The target was a tetratricopeptide repeat protein from bdelloid rotifers (Bdelloidea), and the sequence used may represent a single domain of it.

Target sequence: MEQYRHALAIELKAPYPNQQKIATRYMNMGDLLRQLGRFDEARKSVKTALKIELDILPPTHPDLAKTHGHLFDICHSMSDYPTALEHAKESFRIAQKSHAANHFRIATAHNNVAAALDKLERHKEALKEAEKAVEIGRHTYPLGHPEMRVLENSLNALRWKISQLVDNG

Starting sequence of the 70-residue minibinder: MEEKDEKRFIRHFLDMFFGDGDEYDPEYEEELLELVKEGDTFKIYMFLKKVLPGKFNAKELFMLISILLA

This is the structural model for those sequences.
Amino acid sequence: MEQYRHALAIELKAPYPNQQKIATRYMNMGDLLRQLGRFDEARKSVKTALKIELDILPPTHPDLAKTHGHLFDICHSMSDYPTALEHAKESFRIAQKSHAANHFRIATAHNNVAAALDKLERHKEALKEAEKAVEIGRHTYPLGHPEMRVLENSLNALRWKISQLVDNG
Amino acid sequence: MEEKDEKRFIRHFLDMFFGDGDEYDPEYEEELLELVKEGDTFKIYMFLKKVLPGKFNAKELFMLISILLA
């Protein structure tokens, strides 16, 4: 009972505008540093943002899923695919609790899991995740949306790769 | 409270580009904090160009400034 009351009090806390603004700055800095190829610095900045957010946001807040998505991007760029997979899965777990089943962030999370699994040579698991991303994307994005093209290209590349493995074996 | 959070962010910003083993003039933290409080983009640009020579082109420096002023 006391743990429940403590968790509820955290969820009902008033917003922390200064802390949330500072976390957003760390997030934006991290994204810039990642675009510049400064991946270690990017990771430090986004991890700092995550620490702040975990102090002030409920555990199902969509900003937490977004922040794990940024850490996925950074770790994937560093070829740290096991860590990237962990962040993609955490982003998915939070997004599932934060959004309706056919939300674009859930589609993105599935596609990120697929990308990490593919790099880890887990191609059949990657295909399954990419299929889920496309299915959700088709219910979420309007016809011709650029993000839908990204999801479909990822799925098609995996299907091609797997078909080549079957044909050769 | 806001000034303390801003000072912490400024210190973090400088530390990222100088590293733990690299030293910068200890006055850089306070100087940059005052420039950010003023909000003068050009003064911040000239400061960053001076203290981070060759690390960023002009476009990148203005992107960094937009984050500092956010």

The site was largely helical, combining the target's nonpolar I22, M29, L32, L33 and L36 with Y26, polar residues such as N18, N28 and S45, and the charged R25, R38 and E41. The starting binder met it mainly through helices 1 and 4. All structures and outcomes described here came from computational prediction, not laboratory measurement. Each candidate was built from and compared with the best design so far, termed the template.

The first candidate, M16V in binder helix 1, ranked higher than the starting design and became the template. Valine kept methionine's packing against target M29 and L33, and its backbone formed a hydrogen bond with target R38. The shorter side chain may have let the helix settle differently: binder E2 reached target N18, and binder F9 and H12 reached target M29, while helix 4 lost contacts with target L36 and M29.

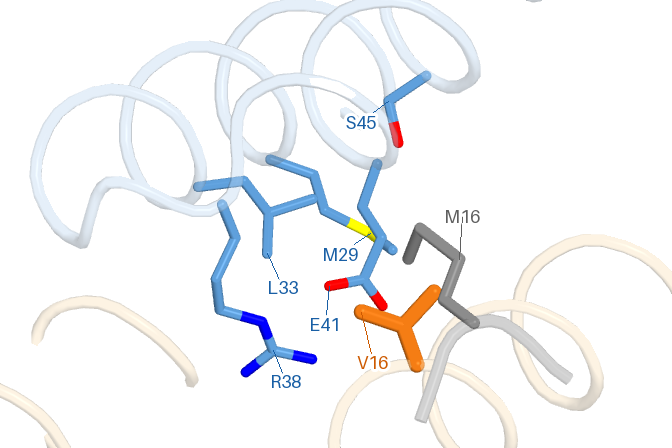
M16V is shown with target M29, L33 and R38, with the old side chain gray, the new one orange and target residues blue. Each close-up shows one of several predicted models, with close polar atoms joined by dashes; some don't hold up in repeat predictions, and the text doesn't count them.

A70Q, at the binder's C-terminus, left the ranking essentially unchanged. Alanine had only grazed the target, whereas glutamine lay against target R25 and hydrogen-bonded to N28. These contacts brought no evident benefit, perhaps because an exposed amide is about as well satisfied by water, and the template was kept.

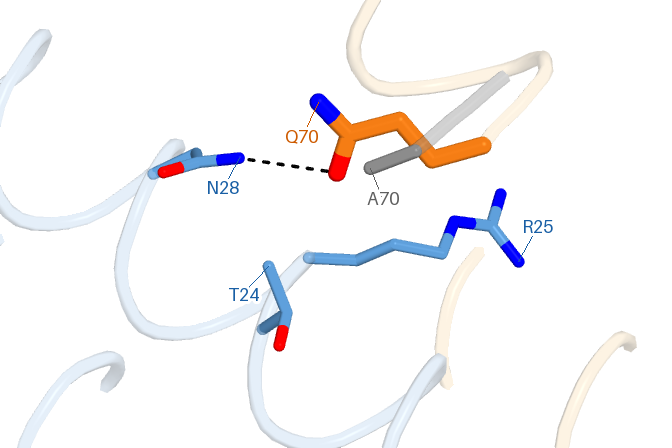
A70Q is shown with target T24, R25 and N28.

With I67L in helix 4, predicted affinity decreased. The binder's isoleucine had fitted among target R25, N28, M29 and L32, but the leucine candidate could not be placed reliably on the target. Since the two residues are isomers, the position of the branch probably mattered more than hydrophobicity alone.

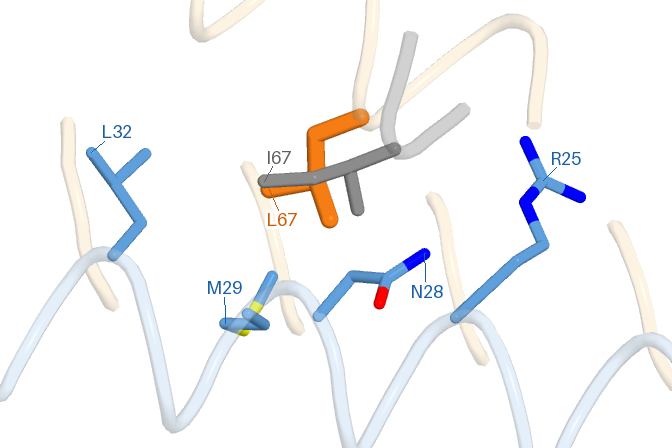
I67L is shown with target R25, N28, M29 and L32.

H12F in helix 1 increased predicted affinity and was carried forward. Phenylalanine preserved histidine's contacts with target Y26 and M29 and added S45. A larger, nonpolar ring plausibly suited the neighboring tyrosine and methionine better, enough to offset lost packing by binder F9 on target M29, F17 on L33 and M63 on L32.

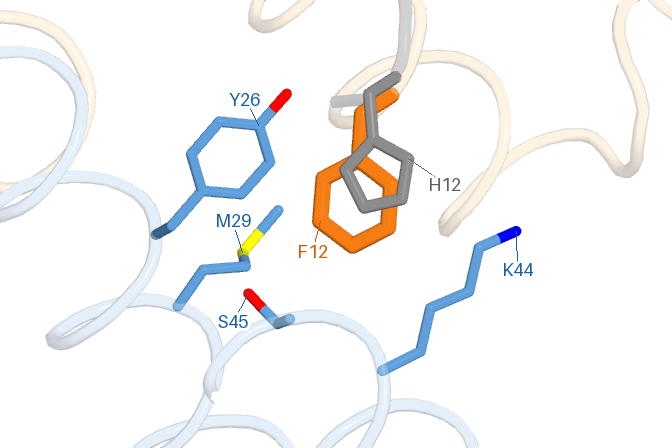
H12F is shown with target Y26, M29, K44 and S45.

The E6Q candidate ranked far lower. Binder E6, in helix 1, had rested against target I22 and formed a salt bridge with R25, which the neutral glutamine scarcely reached. The backbone hydrogen bond from binder L68 to R25 also disappeared, as did packing by binder F12 and V16 on target M29, and new peripheral contacts did not compensate. As glutamine resembles glutamate in size, the missing charge was the likely cause.

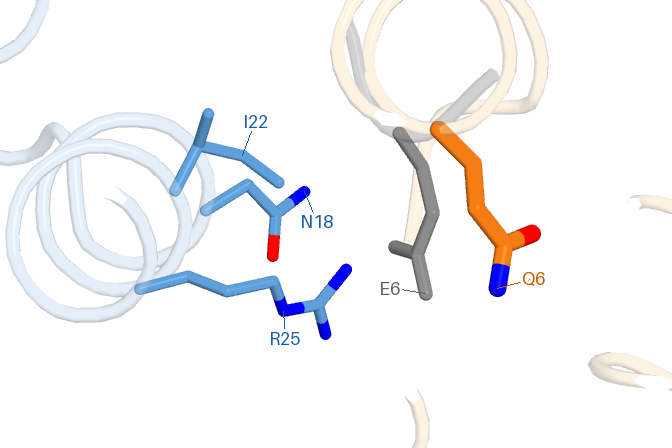
E6Q is shown with target N18, I22 and R25.

F9I, one turn further along helix 1, produced a large decrease in predicted affinity. Phenylalanine had lain against target R25 and Y26, where a flat ring can engage both an arginine and another aromatic group. Isoleucine offers no such face, and no dependable binding arrangement was found for it.

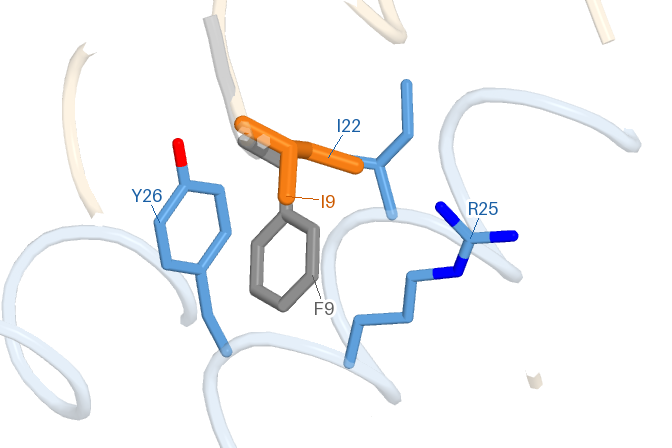
F9I is shown with target I22, R25 and Y26.

Predicted affinity also fell steeply with F12Q. The template's ring had spanned target Y26, M29 and S45, whereas the glutamine candidate's position on the target was uncertain. Polarity alone seemed an incomplete explanation, since histidine had been accommodated here, and the loss of a ring may have counted for more.

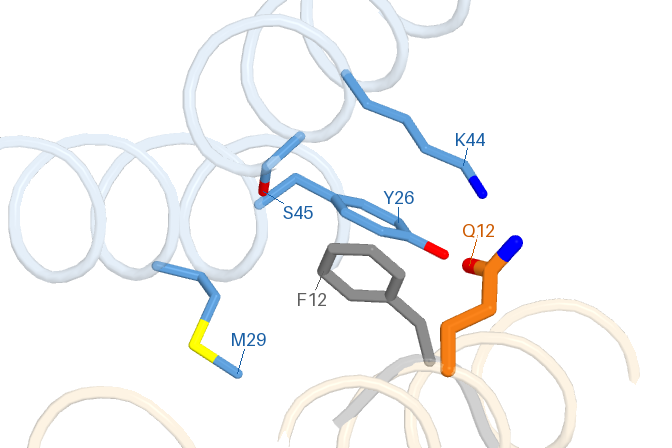
F12Q is laid onto the earlier design's pose, with target Y26, M29, K44 and S45.

The next candidate combined F13Y, L68K and A70F and ranked far lower, with no trustworthy model of the complex. In the template, binder F13 had packed against target M29, the L68 backbone had bonded to target R25, and A70 had made only glancing contacts. A hydroxyl beside methionine, a positive charge near arginine or a bulky terminal ring could each have been unfavorable, but their effects could not be separated.

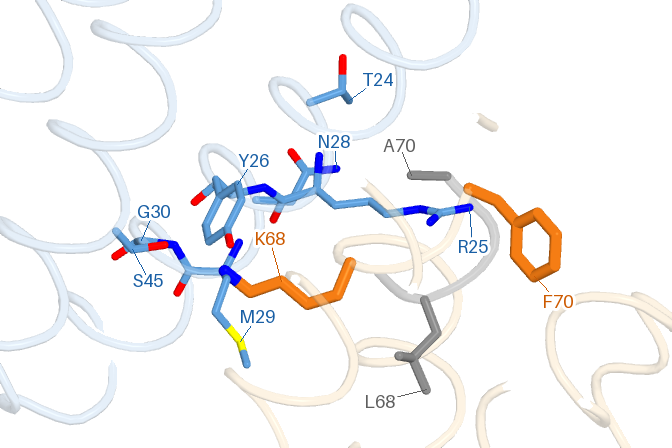
L68K and A70F are laid onto the earlier design's pose, with target residues including R25, N28 and M29.

F17Y in helix 1 ranked higher and supplied the new template. Phenylalanine had touched target M29, yet tyrosine made no persistent contact with the target. Binder L64 gained packing against target M29 and L32, while binder V16 lost its contact with M29. The benefit may therefore have been indirect, arising from a closer seating of helix 4.

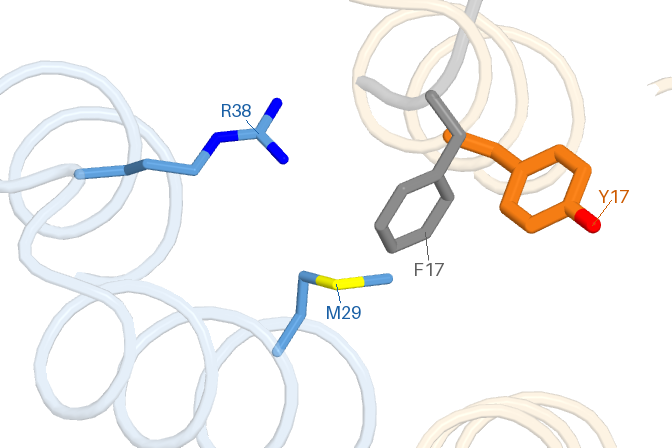
F17Y is shown with target M29 and R38.

R8K made no appreciable difference to predicted affinity and was not retained. Both side chains, projecting from binder helix 1, merely brushed target Y26. Exchanging one positive residue for another at the margin of the interface apparently altered little.

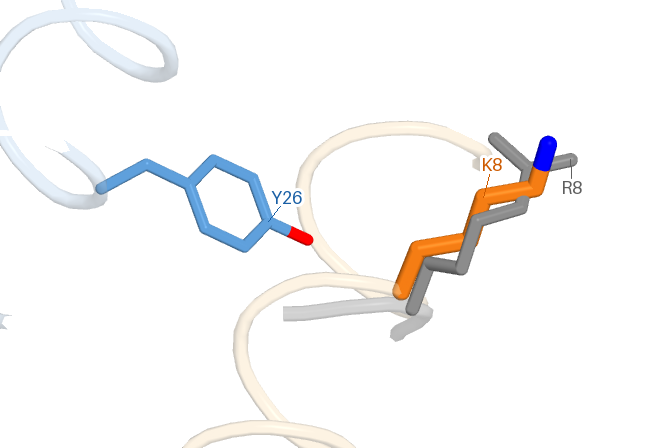
R8K is shown with target Y26.

The F9Y candidate ranked far below the template. Although tyrosine preserved the ring that had packed against target R25 and Y26, the binder could no longer be positioned with confidence. Together with the isoleucine result, this suggested a snug site that favored a ring but had no room or partner for an added hydroxyl.

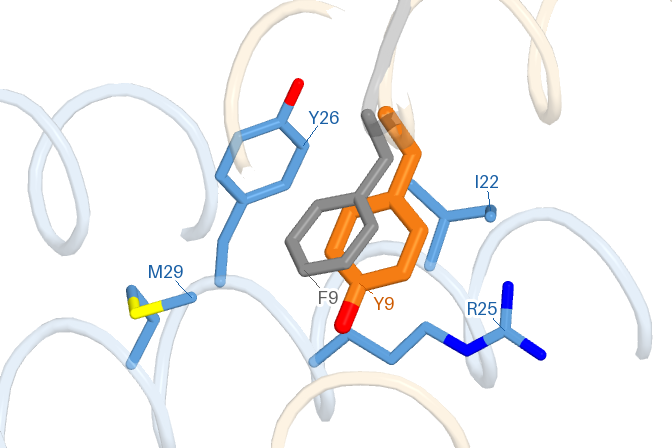
F9Y is laid onto the earlier design's pose, with target I22, R25, Y26 and M29.

F13L in helix 1 sharply decreased predicted affinity. Leucine still touched target M29, as phenylalanine had, but binder F12 lost M29 and binder I67 lost target L32. Contacts appeared instead at the edges, with target I22 and L36. The larger ring may have supported the central packing of both binder helices, a role that leucine could not fill.

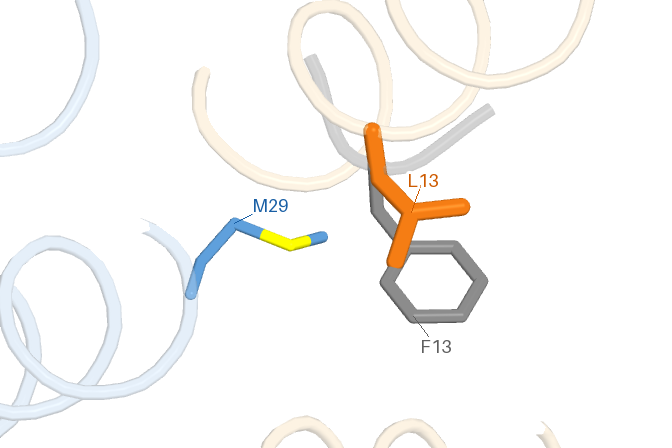
F13L is shown with target M29.

With D5A, the ranking held roughly steady and the template stood. The aspartate, early in binder helix 1, had been in marginal contact with target Q19 and I22, and alanine remained just within reach of I22. Unlike the adjacent E6, this acidic residue had no salt bridge to the target, which probably explained why it was dispensable.

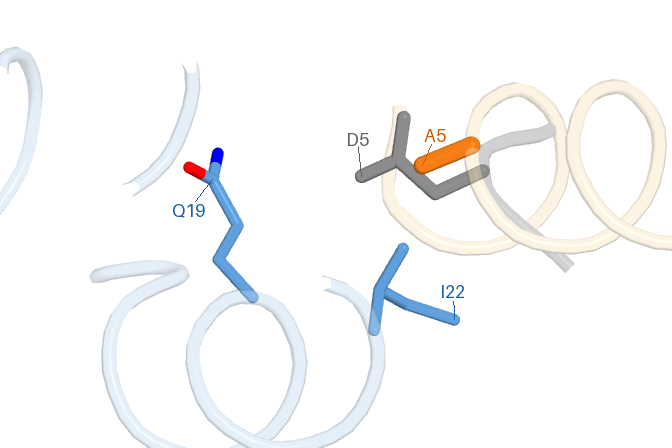
D5A is shown with target Q19 and I22.

A candidate carrying E2D, R8E and A70Q ranked lower. Aspartate kept binder position 2 against target N18 and added a hydrogen bond, while position 8 still only skimmed target Y26. At position 70, a hydrogen bond to target N28 replaced a backbone bond to R25, and binder F12 lost its packing on target M29. A70Q alone had been neutral in an earlier template, but the decline could not be assigned to any one change.

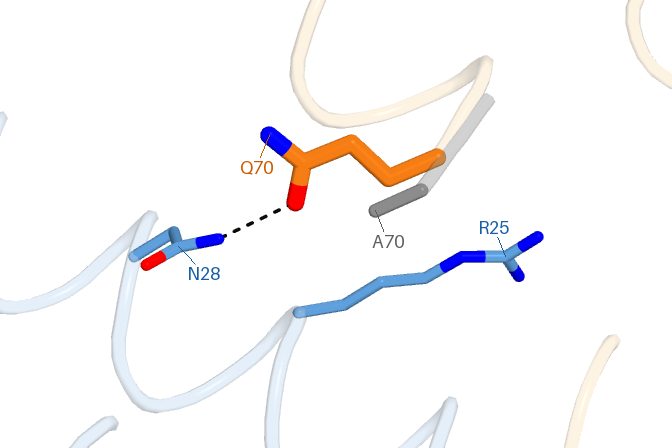
A70Q is shown with target R25 and N28.

For F12M, the decrease in predicted affinity was large. Phenylalanine's contacts with target Y26, M29 and S45 gave way to an unreliable model of the complex. Methionine is hydrophobic but flexible, so this result, alongside those for histidine and glutamine, pointed to a preference for a rigid, flat ring.

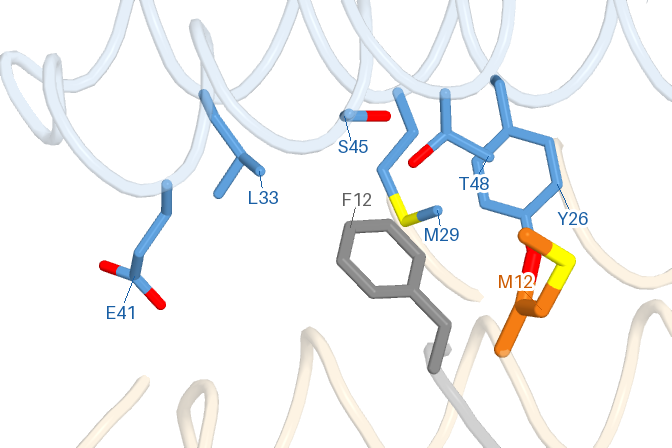
F12M is shown with target residues including Y26, M29 and S45.

Together, M1S, K4E and A58E increased predicted affinity, and all three entered the template. These positions, at the binder's N-terminus, in helix 1 and in helix 4 respectively, had no lasting target contact before or after. Binder V16 regained target M29, while binder D20 came close to the similarly charged target E41. The contacts did not clearly explain the gain; greater negative charge or altered helix stability may have contributed, but no change was tested alone.

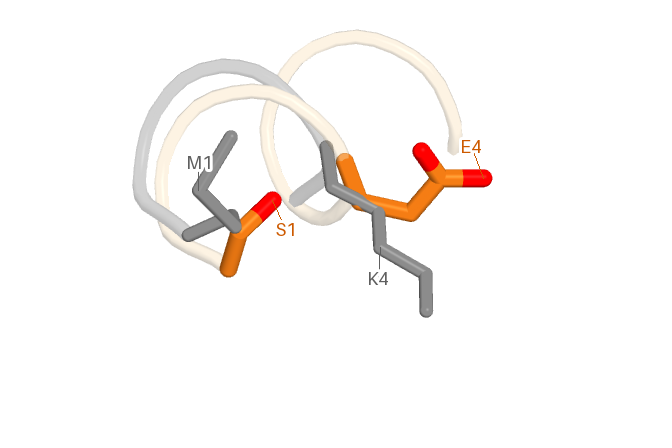
M1S and K4E are shown, with no target residue close enough to be drawn.

E60M in helix 4 ranked about level with the template and was set aside. Glutamate had hardly reached target L36, whereas methionine packed against both L32 and L36. The chemistry was well matched, but additional nonpolar contact at this edge evidently counted for little.

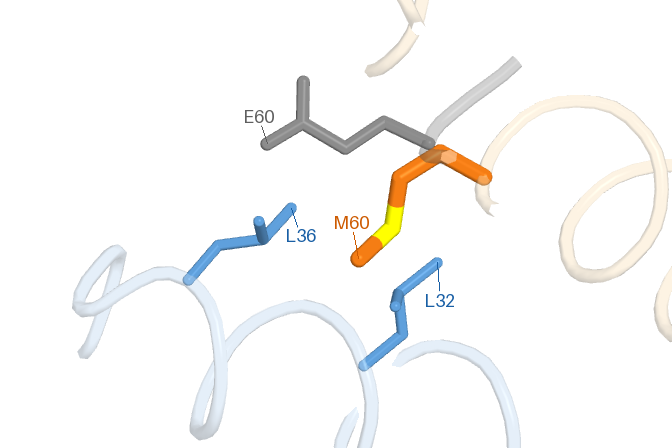
E60M is shown with target L32 and L36.

Predicted affinity decreased with G19W, in the binder loop following helix 1. Glycine had lightly touched target R38, and tryptophan lay against both R38 and E41. Binder D20 no longer approached target E41, but binder V16 lost its packing on target M29. The bulky ring may have disturbed that central contact, or the loop may have depended on glycine's flexibility.

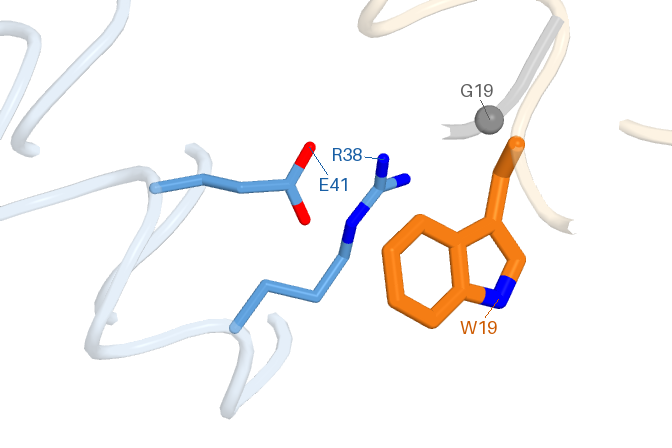
G19W is shown with target R38 and E41.

The F9E candidate ranked far lower. Glutamate might in principle have paired with target R25, but it removed the ring that had rested on R25 and Y26, and no convincing complex emerged. As with isoleucine and tyrosine, the result implied a specific fit for phenylalanine at this binder position.

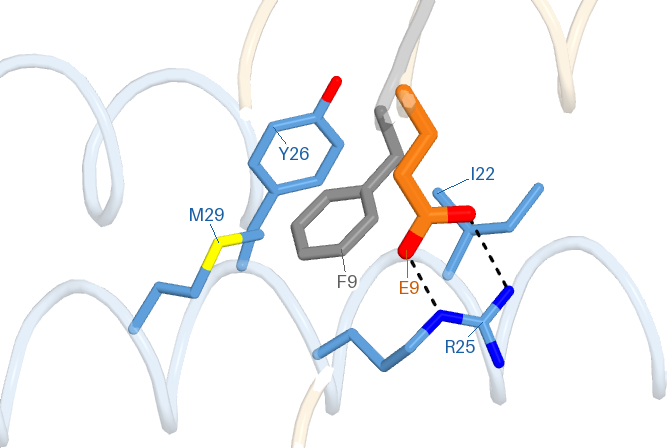
F9E is laid onto the earlier design's pose, with target I22, R25, Y26 and M29.

The best design overall carried M1S, K4E, H12F, M16V, F17Y and A58E. It ranked far higher than the starting design, and its interface was predicted with confidence.

Final sequence: SEEEDEKRFIRFFLDVYFGDGDEYDPEYEEELLELVKEGDTFKIYMFLKKVLPGKFNEKELFMLISILLA

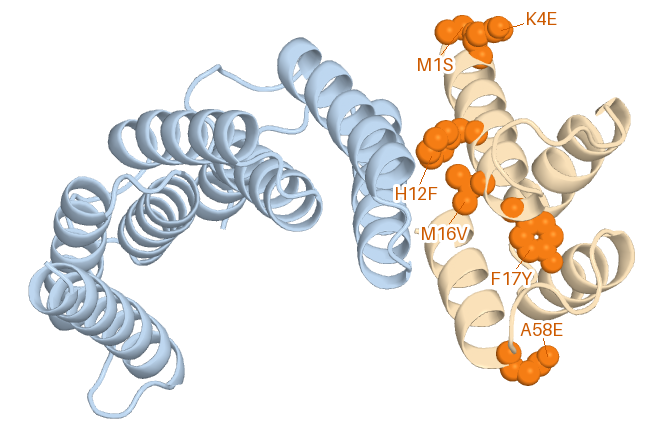
The whole final complex is shown with the target pale blue, the binder pale orange and side chains that differ from the start as orange spheres.

The predictions favored a binder that paired with target R25 and packed closely around Y26, M29 and L32. In helix 1, this meant a negative charge at position 6 for the salt bridge and phenylalanines at 9, 12 and 13, against target R25 and Y26, Y26 and M29, and M29 respectively. Valine was preferred to methionine at 16, beside target M29 and L33, and tyrosine to phenylalanine at 17, despite its lack of stable target contact. In helix 4, isoleucine was favored at 67. Binder M63 and L64 added nonpolar packing on target L32, and the L68 backbone bonded to target R25, although these three positions were not varied individually.

The changes to avoid, according to the predictions, were neutralizing binder E6, replacing the central rings with aliphatic or polar side chains, adding a hydroxyl at 9, shifting the branch at 67 and placing tryptophan at 19. Binder positions 5, 8, 60 and 70 tolerated the single changes tried, but extra contacts at the rim brought no predicted gain. The modelled interface depended chiefly on the shape of its central side chains and on one well-placed charge.